Redesigning a minibinder against a methyltransferase small domain-containing protein

The target was a methyltransferase small domain-containing protein from Heterotrichida.

Target sequence, possibly a single domain: MVWDASLILAKFLYCNKDLVFSKATTVLEVGSGTGICGLACALMEPKLRVYLSDLRSHLPLIQTNIDINATSNVSCGEIDWFNPGNPGTFDLIIGSDVVYEPDLFEPLLDTLDVLSTKNTVILLCNELRMTRDLGFYKLAEKKGWTLTILPEHLQDKEYFSHECPIMRFTKNR

Starting binder sequence: MTETIPVDPDEVDPSDEGKETVRIDRFIDRETGRPAALLTEDEVVPDPDDPGRWVVVRDQLELPID

This is the structural model for those sequences.
């Protein structure tokens, strides 16, 4: 069974929710797609305020998924990685399958920087497709991020893939 | 496991091809007595064997929610 990175991440968050959510109030999902992972967060922990972001063209889909589930602690909005604006900062930032296009690597990292404080934790779950995708992580280290590959035993035993590690990003300063 | 489900053409807007919907169904797990949710992600795609028809590719995620 091959699981989508969004489902792998959602199960990881469930398995570790006391650790991950204990100091978080605001959650941003970047590249939300359907929003399933962020919706799962909002469901697991009602105290969270969850913001699902993507490009403007994806917002009607995301809003539909919010509306049909009547999730009052979830909203969505545009975050264009080439022009993120100033939507504020977040305690927890999540994303799945957002690392695949080298031209987007620096825009994504710069966006994550604008959206973060020293206390922000970022958790990304990306399929390791090609060697060039490792360049994203090297670029992140150059830009001052501390990266940790989280141990596989923290993941769900079924919703798991060796090819989709969970990477934690934190700021040094 | 991913499921593929035939879809009535009257239930699908062709402009929704490739869009993935998420439904959350809340229930009480009968084995544990605890609240749970089933999150269903459906994608409407053309039937590869019949371009005038559609199928839903479905993935599901079950979570305890207490």
């Amino acid at each position: 069974m091959v699981w989508d990175a969004s489902l792998i991440l959602a199960k990881f968050l469930y398995c570790n929710k006391d650790l991950v959510f204990s100091k978080a109030t605001t959650v941003l999902e970047v590249g939300s797609g359907t929003g399933i992972c962020g919706l799962a967060c909002a469901l697991m922990e009602p105290k969270l305020r969850v913001y699902l972001s993507d490009l403007r063209s994806h917002l009607p889909l995301i809003q539909t998924n919010i509306d049909i589930n009547a999730t009052s602690n979830v909203s969505c909005g545009e975050i264009d990685w080439f022009n993120p604006g100033n939507p504020g900062t977040f305690d927890l930032i999540i994303g799945s399958d957002v690392v695949y296009e080298p031209d987007l690597f620096e825009p994504l990292l710069d966006t994550l920087d604008v959206l973060s404080t020293k206390n922000t934790v970022i958790l990304l779950c990306n399929e390791l497709r090609m060697t060039r995708d490792l360049g994203f992580y090297k670029l992140a280290e150059k830009k001052g991020w501390t990266l940790t590959i989280l141990p596989e035993h923290l993941q769900d035993k079924e919703y798991f893939s060796h090819e989709c590690p969970i990477m934690r990003f934190t700021k040094n300063r | 496991m991913t499921e593929t489900i035939p879809v009535d053409p009257d239930e699908v807007d062709p402009s929704d091809e490739g869009k993935e919907t998420v439904r959350i169904d809340r229930f009480i797990d009968r084995e544990t007595g605890r609240p749970a949710a089933l999150l269903t992600e459906d994608e409407v795609v053309p039937d590869p064997d019949d371009p005038g028809r559609w199928v839903v590719v479905r993935d599901q995620l079950e979570l305890p929610i207490d």

All structures and binding effects described here were computed, not measured.

The first step changed the starting binder, the initial reference, by three substitutions: S to D at position 15, E to P at 20 and E to I at 41. S15 lay in a loop with no steady target contact. E20, on strand 2, rested against target T34 and made a backbone hydrogen bond to target N65, while E41, on strand 3, hydrogen-bonded to T34 near the target's like-charged D4. The modelled interaction got far weaker, and the binder could not be placed reliably. Proline lacks a backbone NH and may have disturbed strand 2, although its effect was not isolated.

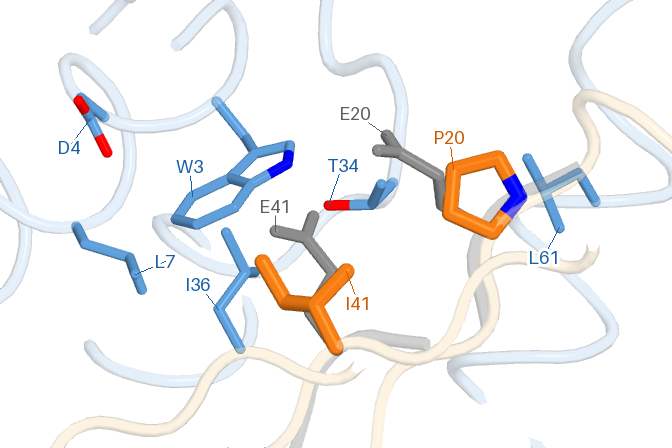
E to I at 41 and E to P at 20, with old side chains gray, new ones orange, and target residues including D4, T34 and I36 blue. In every panel, a dashed line is a polar contact in that particular model; the description keeps to bonds found in a majority of the models.

The next step combined R to Q at position 26, Q to E at 60 and P to S at 64. R26 had grazed target L43 and N69, Q60 had made a backbone hydrogen bond to target Y159, and P64 had leaned on target Y14. The result was a much weaker modelled interaction with no dependable binding position. Losing the proline ring against the tyrosine was one possible cause.

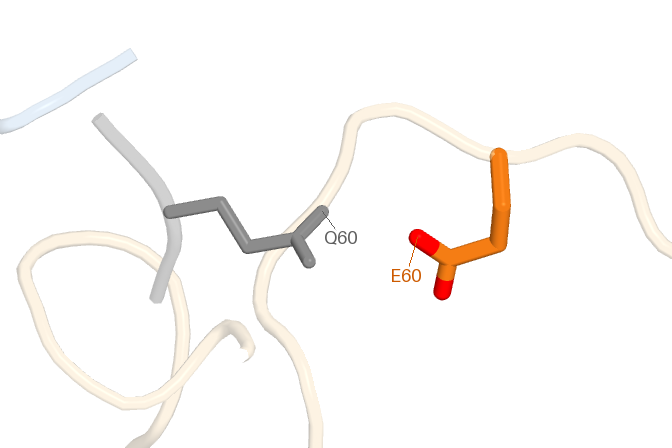
Q to E at 60, with the variant laid onto the reference pose and no target residue near enough to draw.

W to Y at position 54 altered a strand 4 residue that had no consistent contact with the target. The modelled interaction weakened sharply, and the binder's placement became uncertain. Interface contacts did not explain this; the tryptophan may have supported the binder's own fold.

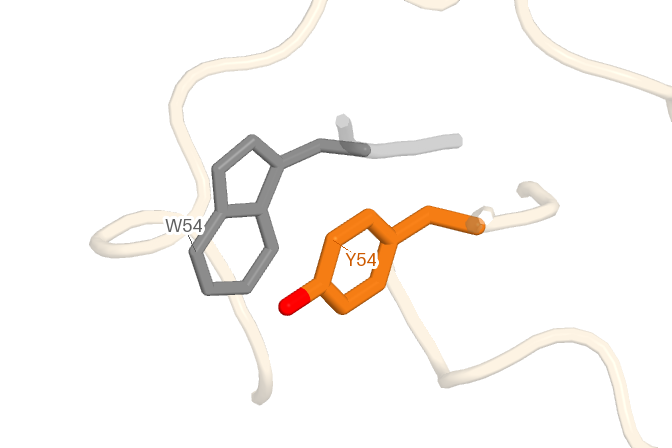
W to Y at 54, with no target residue near enough to draw.

I to A at position 24, A to I at 37 and L to S at 61 came together. I24 and A37 had both touched target L43, with I24 also packing against target N69 and making a backbone hydrogen bond to it. Binder L61 had lain against target L7, K11 and Y159. This variant had a far weaker modelled interaction, and no convincing complex emerged. Shortening two large nonpolar side chains probably removed packing that the extra bulk at 37 could not replace.

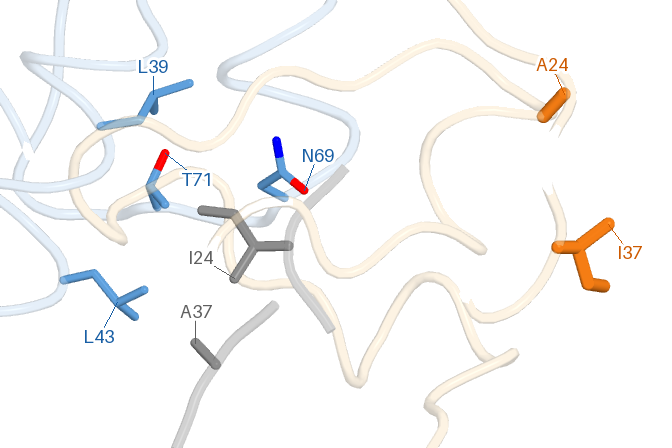
I to A at 24 and A to I at 37, laid onto the reference pose beside target L39, L43, N69 and T71.

K to R at position 19 exchanged one positive side chain for another at a loop site with no lasting target contact. The modelled interaction got weaker. The arginine brushed target L61 and T64, while elsewhere binder L63 lost its packing against target K11. Such glancing new contacts may have been too little to offset that loss.

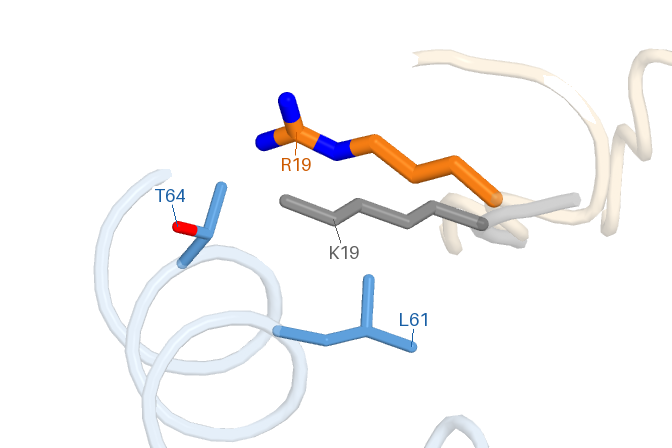
K to R at 19, beside target L61 and T64.

Another step joined R to Q at position 26, L to S at 61 and L to R at 63. R26 had only skimmed the target, whereas the two strand 4 leucines had together covered target L7, K11, Y14, A40 and Y159. The modelled interaction became much weaker, leaving no trustworthy pose. Polar replacements probably suited this surface poorly, and an arginine at 63 would have brought positive charge near target K11.

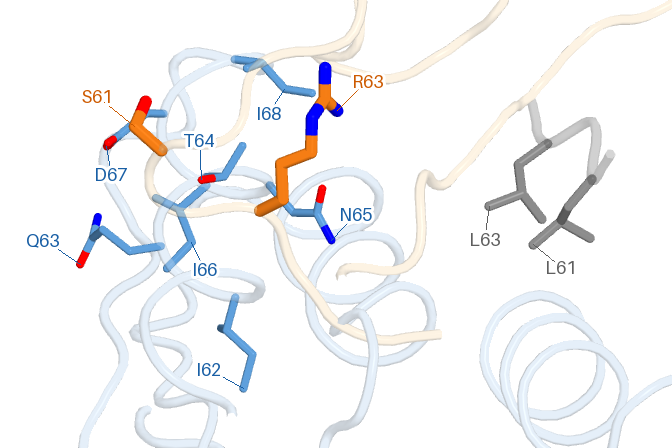
L to S at 61 and L to R at 63, laid onto the reference pose, with target residues I62 through I68.

I to L at position 24 was tried alone, at the site touching target L43 and N69. The modelled interaction was far weaker, and the binder had no well-defined placement. The two side chains are the same size, so shape was the likely issue. Isoleucine branches at the carbon next to the backbone, which favors a strand conformation, and both leucine and the earlier alanine lacked that feature.

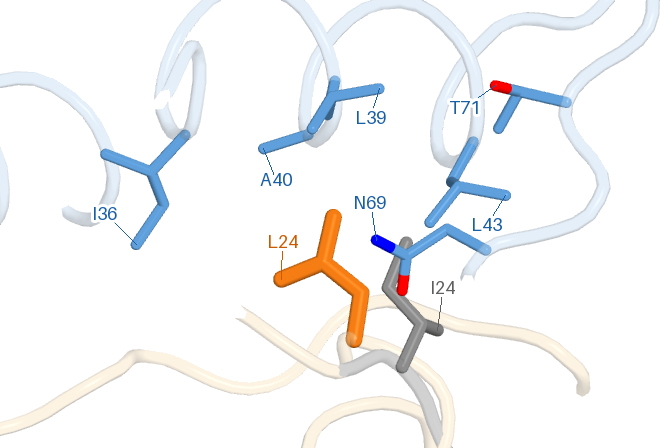
I to L at 24, with target residues including L39, L43 and N69.

T to I at position 21 replaced a strand 2 residue that had lightly touched target N65. The modelled interaction got stronger, and this variant became the reference. I21 grazed target L61, T64, N65 and I68, and nearby binder R23 now packed against I68. Isoleucine kept threonine's branching while adding nonpolar surface, which may have helped the strand settle along this target helix.

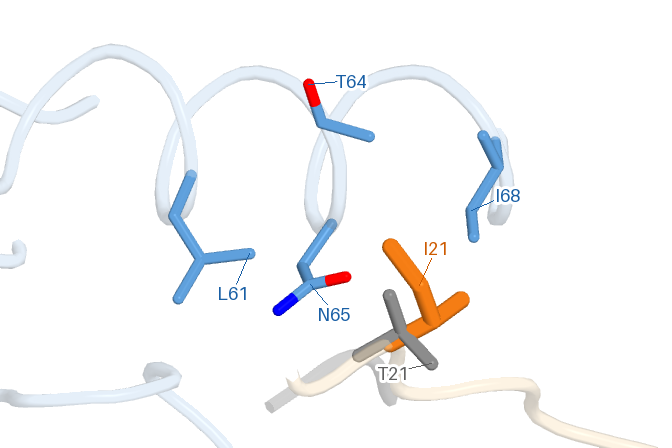
T to I at 21, beside target L61, T64, N65 and I68.

On that background came E to Y at position 20, Q to L at 60 and L to K at 63. E20 and Q60 had made backbone hydrogen bonds to target N65 and Y159, respectively, and L63 had sat among target K11, Y14, A40 and M44. A large weakening of the modelled interaction followed, with no reliable docking. Like arginine before it, lysine at 63 offered a charge to a mostly nonpolar patch, which made it a plausible but unproven cause.

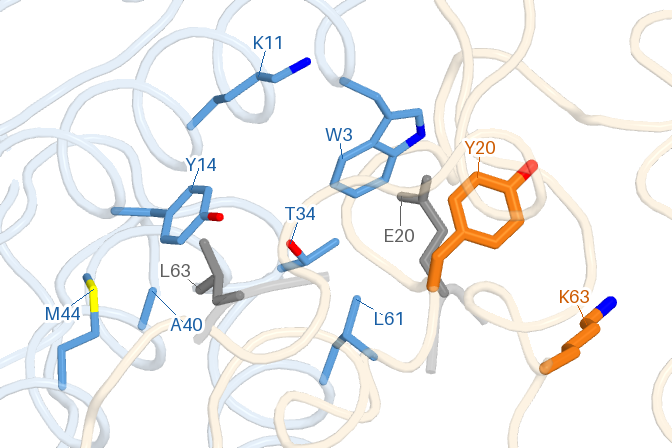
E to Y at 20 and L to K at 63, with target residues including K11, Y14, T34, A40 and M44.

The following step made L to I at position 39, I to V at 65 and D to T at 66. Binder L39 had contacted target I36, A40 and L43, I65 had also met L43, and D66 had made a backbone hydrogen bond to target K17. The modelled interaction weakened, so the reference stayed. I39 and V65 kept the same partners, but T66 only skimmed target K17 and M44. The missing hydrogen bond may have mattered, as may subtler changes in nonpolar fit.

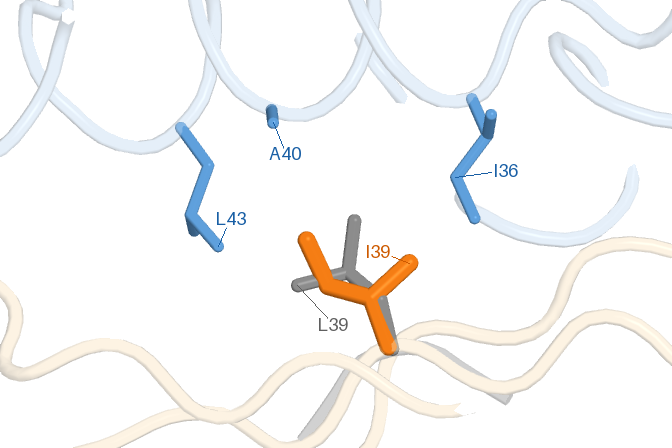
L to I at binder position 39, beside target I36, A40 and L43.

Next were E to N at position 20, E to D at 41 and L to F at 63. Both glutamates had touched target T34, with E41 close to the negative target D4, and L63 had occupied the patch around target Y14. Together the substitutions made the modelled interaction stronger, and all three entered the reference. N20 preserved the T34 contact and the backbone hydrogen bond to target N65. The shorter D41 gave up its hydrogen bond to T34 but no longer sat close to D4. F63 lay against target Y14, A40, L43 and M44, trading K11 for L43, and binder L61 gained target A10. Fuller packing by the aromatic ring and reduced charge repulsion were both reasonable explanations, and this step could not separate them.

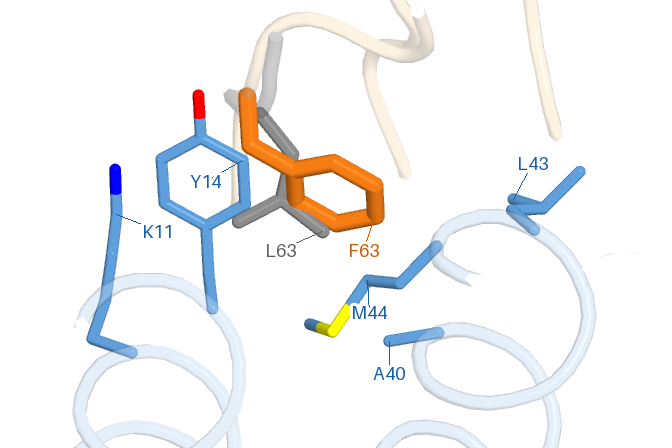
L to F at 63, among target K11, Y14, A40, L43 and M44.

M to A at position 1 was then combined with E to D at 11 and E to I at 43. The binder's M1 had touched the target's M1 and W3, while neither glutamate had a steady partner on the target. The modelled interaction strengthened, and the three substitutions were carried into the reference. A1 retained only target M1, and D11 and I43 made no regular contact, so the interface did not explain the gain. Isoleucine might have stabilized strand 3.

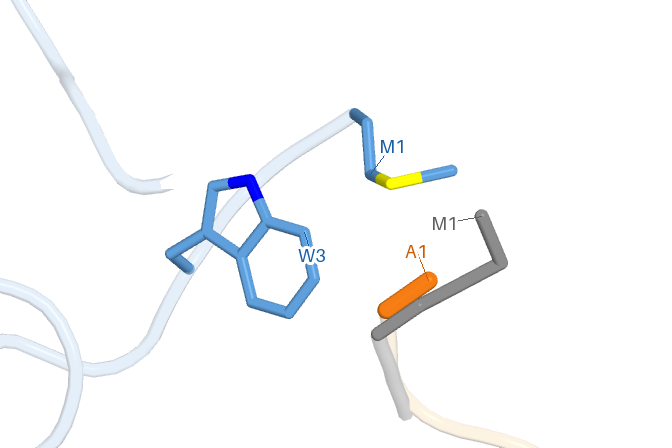
M to A at binder position 1, beside target M1 and W3.

L to M at position 39 changed a binder residue that by now lay against target I36, L39, A40 and L43. The modelled interaction was essentially unchanged, and the reference was kept. Methionine held the first three partners, while binder A37 picked up target L43. A flexible nonpolar chain of similar size apparently served about as well as leucine.

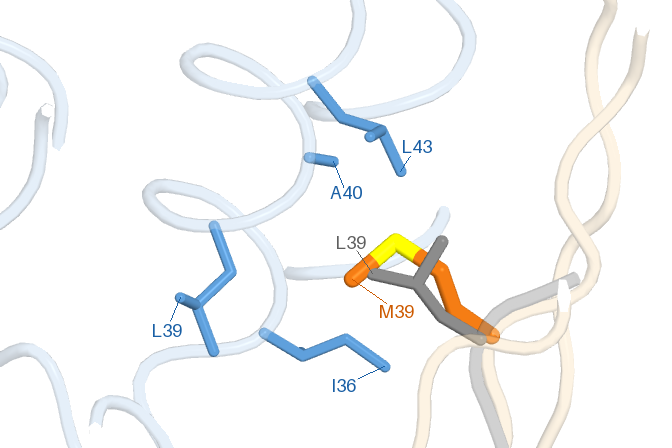
L to M at binder position 39, among target I36, L39, A40 and L43.

The same L to M at position 39 was then accompanied by R to T at 23 and E to R at 62. R23 had rested on target I68, and E62 had made a backbone hydrogen bond to target K11. The modelled interaction stayed about level, and nothing was adopted. T23 only brushed target I68 and N69, and M39 kept all the leucine's partners. Binder A37 gained target L43, while binder V22 lost target L39. R62 retained the bond to K11 despite the charge reversal, presumably because that bond did not use the binder's side chain.

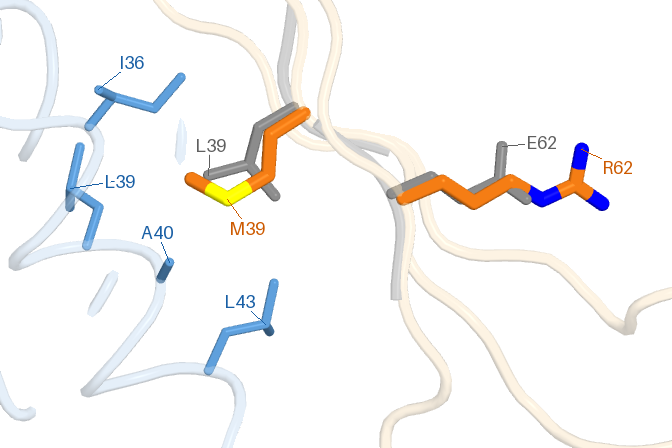
L to M at 39 and E to R at 62, with target I36, L39, A40 and L43.

V to K at position 22 replaced a strand 2 residue nestled against target I36, L39 and N65, with backbone hydrogen bonds to target N65 and N69. The modelled interaction got far weaker. The binder shifted, and K22 instead touched target L128 and hydrogen-bonded to the backbone of target R132. Binder N20 and I24 also lost their backbone hydrogen bonds. The valine's largely nonpolar site probably could not accommodate a long, charged chain.

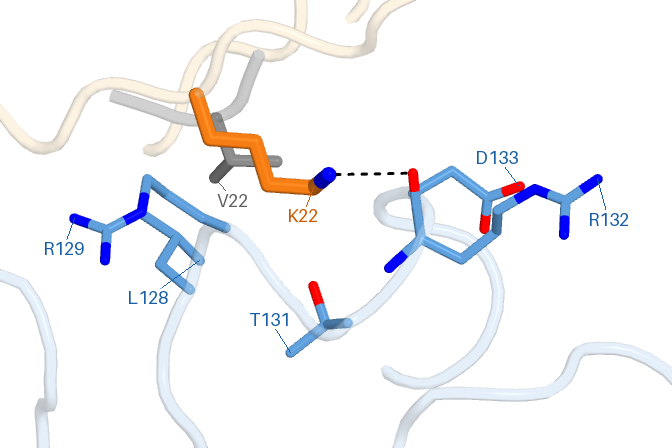
V to K at 22, with the reference binder laid onto the variant's pose near target L128, R129, T131, R132 and D133.

S to A at position 15, a loop site without steady target contact, was tested with L to M at 39 and E to R at 62. The leucine had faced the target helix running through I36 and L43, and the glutamate's backbone had bonded to target K11. There was no appreciable change in the modelled interaction, and the reference stood. M39 and R62 preserved those contacts and A15 added none, again suggesting that these replacements were tolerated.

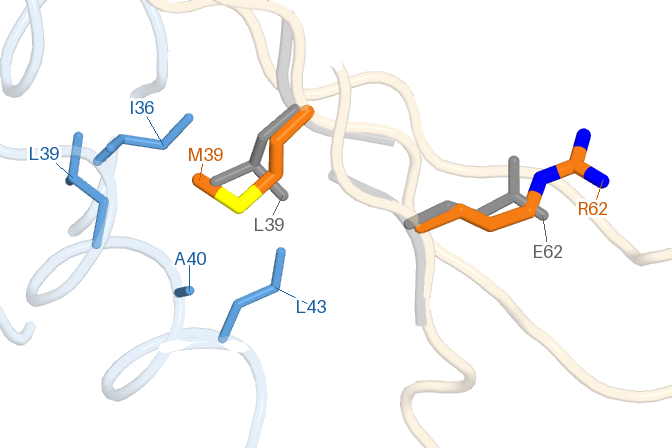
L to M at 39 and E to R at 62, shown with target I36, L39, A40 and L43.

A further step made N to L at position 20, R to K at 34 and F to G at 63. N20 had engaged target T34 and N65, R34 had grazed target Y14, and F63 had covered target Y14, A40, L43 and M44. The modelled interaction weakened greatly, and no credible arrangement was found. Glycine removed the entire ring and tends to loosen strands, making it the likeliest contributor, though it was not tested alone.

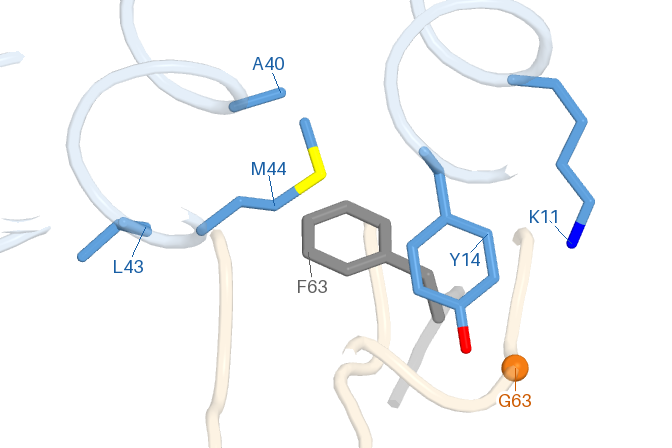
F to G at 63, among target K11, Y14, A40, L43 and M44.

K to R at position 19 returned alongside I to Y at 21 and R to Y at 58. K19 had skimmed target L61, I21 had lightly touched the same helix, and R58 had no stable target contact. The modelled interaction came out weaker. Y21 packed against target T64, R19 brushed target L61 and T64, binder V22 gained target T34, and Y58 found no partner. These added contacts did not explain the decline, but the arginine at 19 had been unfavorable alone and may have contributed again.

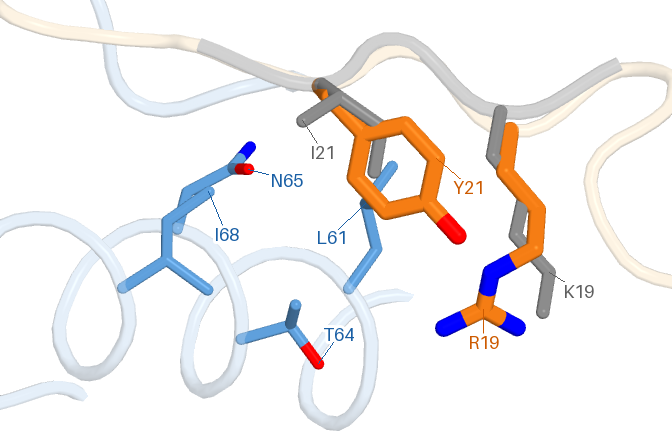
I to Y at 21 and K to R at 19, beside target L61, T64, N65 and I68.

D to V at position 41 was combined with E to N at 62 and F to H at 63. D41 had made glancing contact with target T34 and I36, E62 had bonded through its backbone to target K11, and F63 had filled the patch beside target Y14. The modelled interaction was much weaker, with the binder's position unresolved. Histidine is aromatic but smaller and more polar than phenylalanine, so it may have matched that patch poorly; the other substitutions could also have played a part.

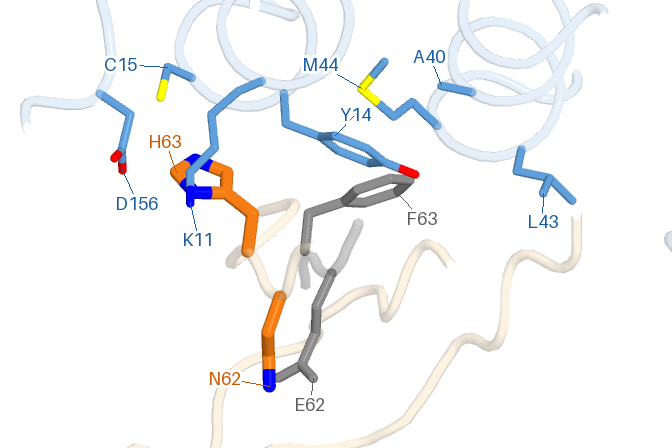
F to H at 63 and E to N at 62, with target residues including K11, Y14, A40, L43 and M44.

The best design overall was the reference carrying A1, D11, N20, I21, D41, I43 and F63. Its modelled interaction was far stronger than the starting binder's, and its interface was predicted with confidence.

Final binder sequence: ATETIPVDPDDVDPSDEGKNIVRIDRFIDRETGRPAALLTDDIVVPDPDDPGRWVVVRDQLEFPID

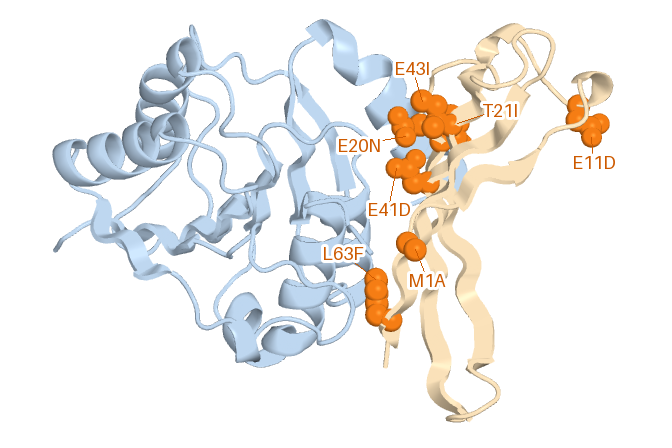
The whole final complex, with the target pale blue, the binder pale orange and side chains that differ from the start as orange spheres.

The predictions favored a binder that laid nonpolar side chains against the target's helices and secured them with backbone hydrogen bonds. On strand 2, binder positions 20, 22 and 24 bonded to target N65 and N69. This strand did best with side chains branched next to the backbone: isoleucine at 21, valine at 22 and isoleucine at 24. Lysine at 22 or even leucine at 24 was enough to weaken the modelled interaction greatly. On strand 3, binder position 39 accepted leucine or methionine against target I36 and A40, and a short aspartate at 41, clear of target D4, was part of a favorable combination.

On strand 4, the predictions favored leucine at 61 against target L7, A10 and K11, and a large nonpolar residue at 63, with phenylalanine covering target Y14, A40, L43 and M44 in the best design. Binder P64 and I65 extended that packing, while positions 60, 62 and 66 supplied backbone hydrogen bonds to target Y159, K11 and K17. Serine at 61 and charged, polar or absent side chains at 63 were choices to avoid, although that evidence came only from combined substitutions. The predictions also favored keeping binder K19 and W54, even though neither packed against the target.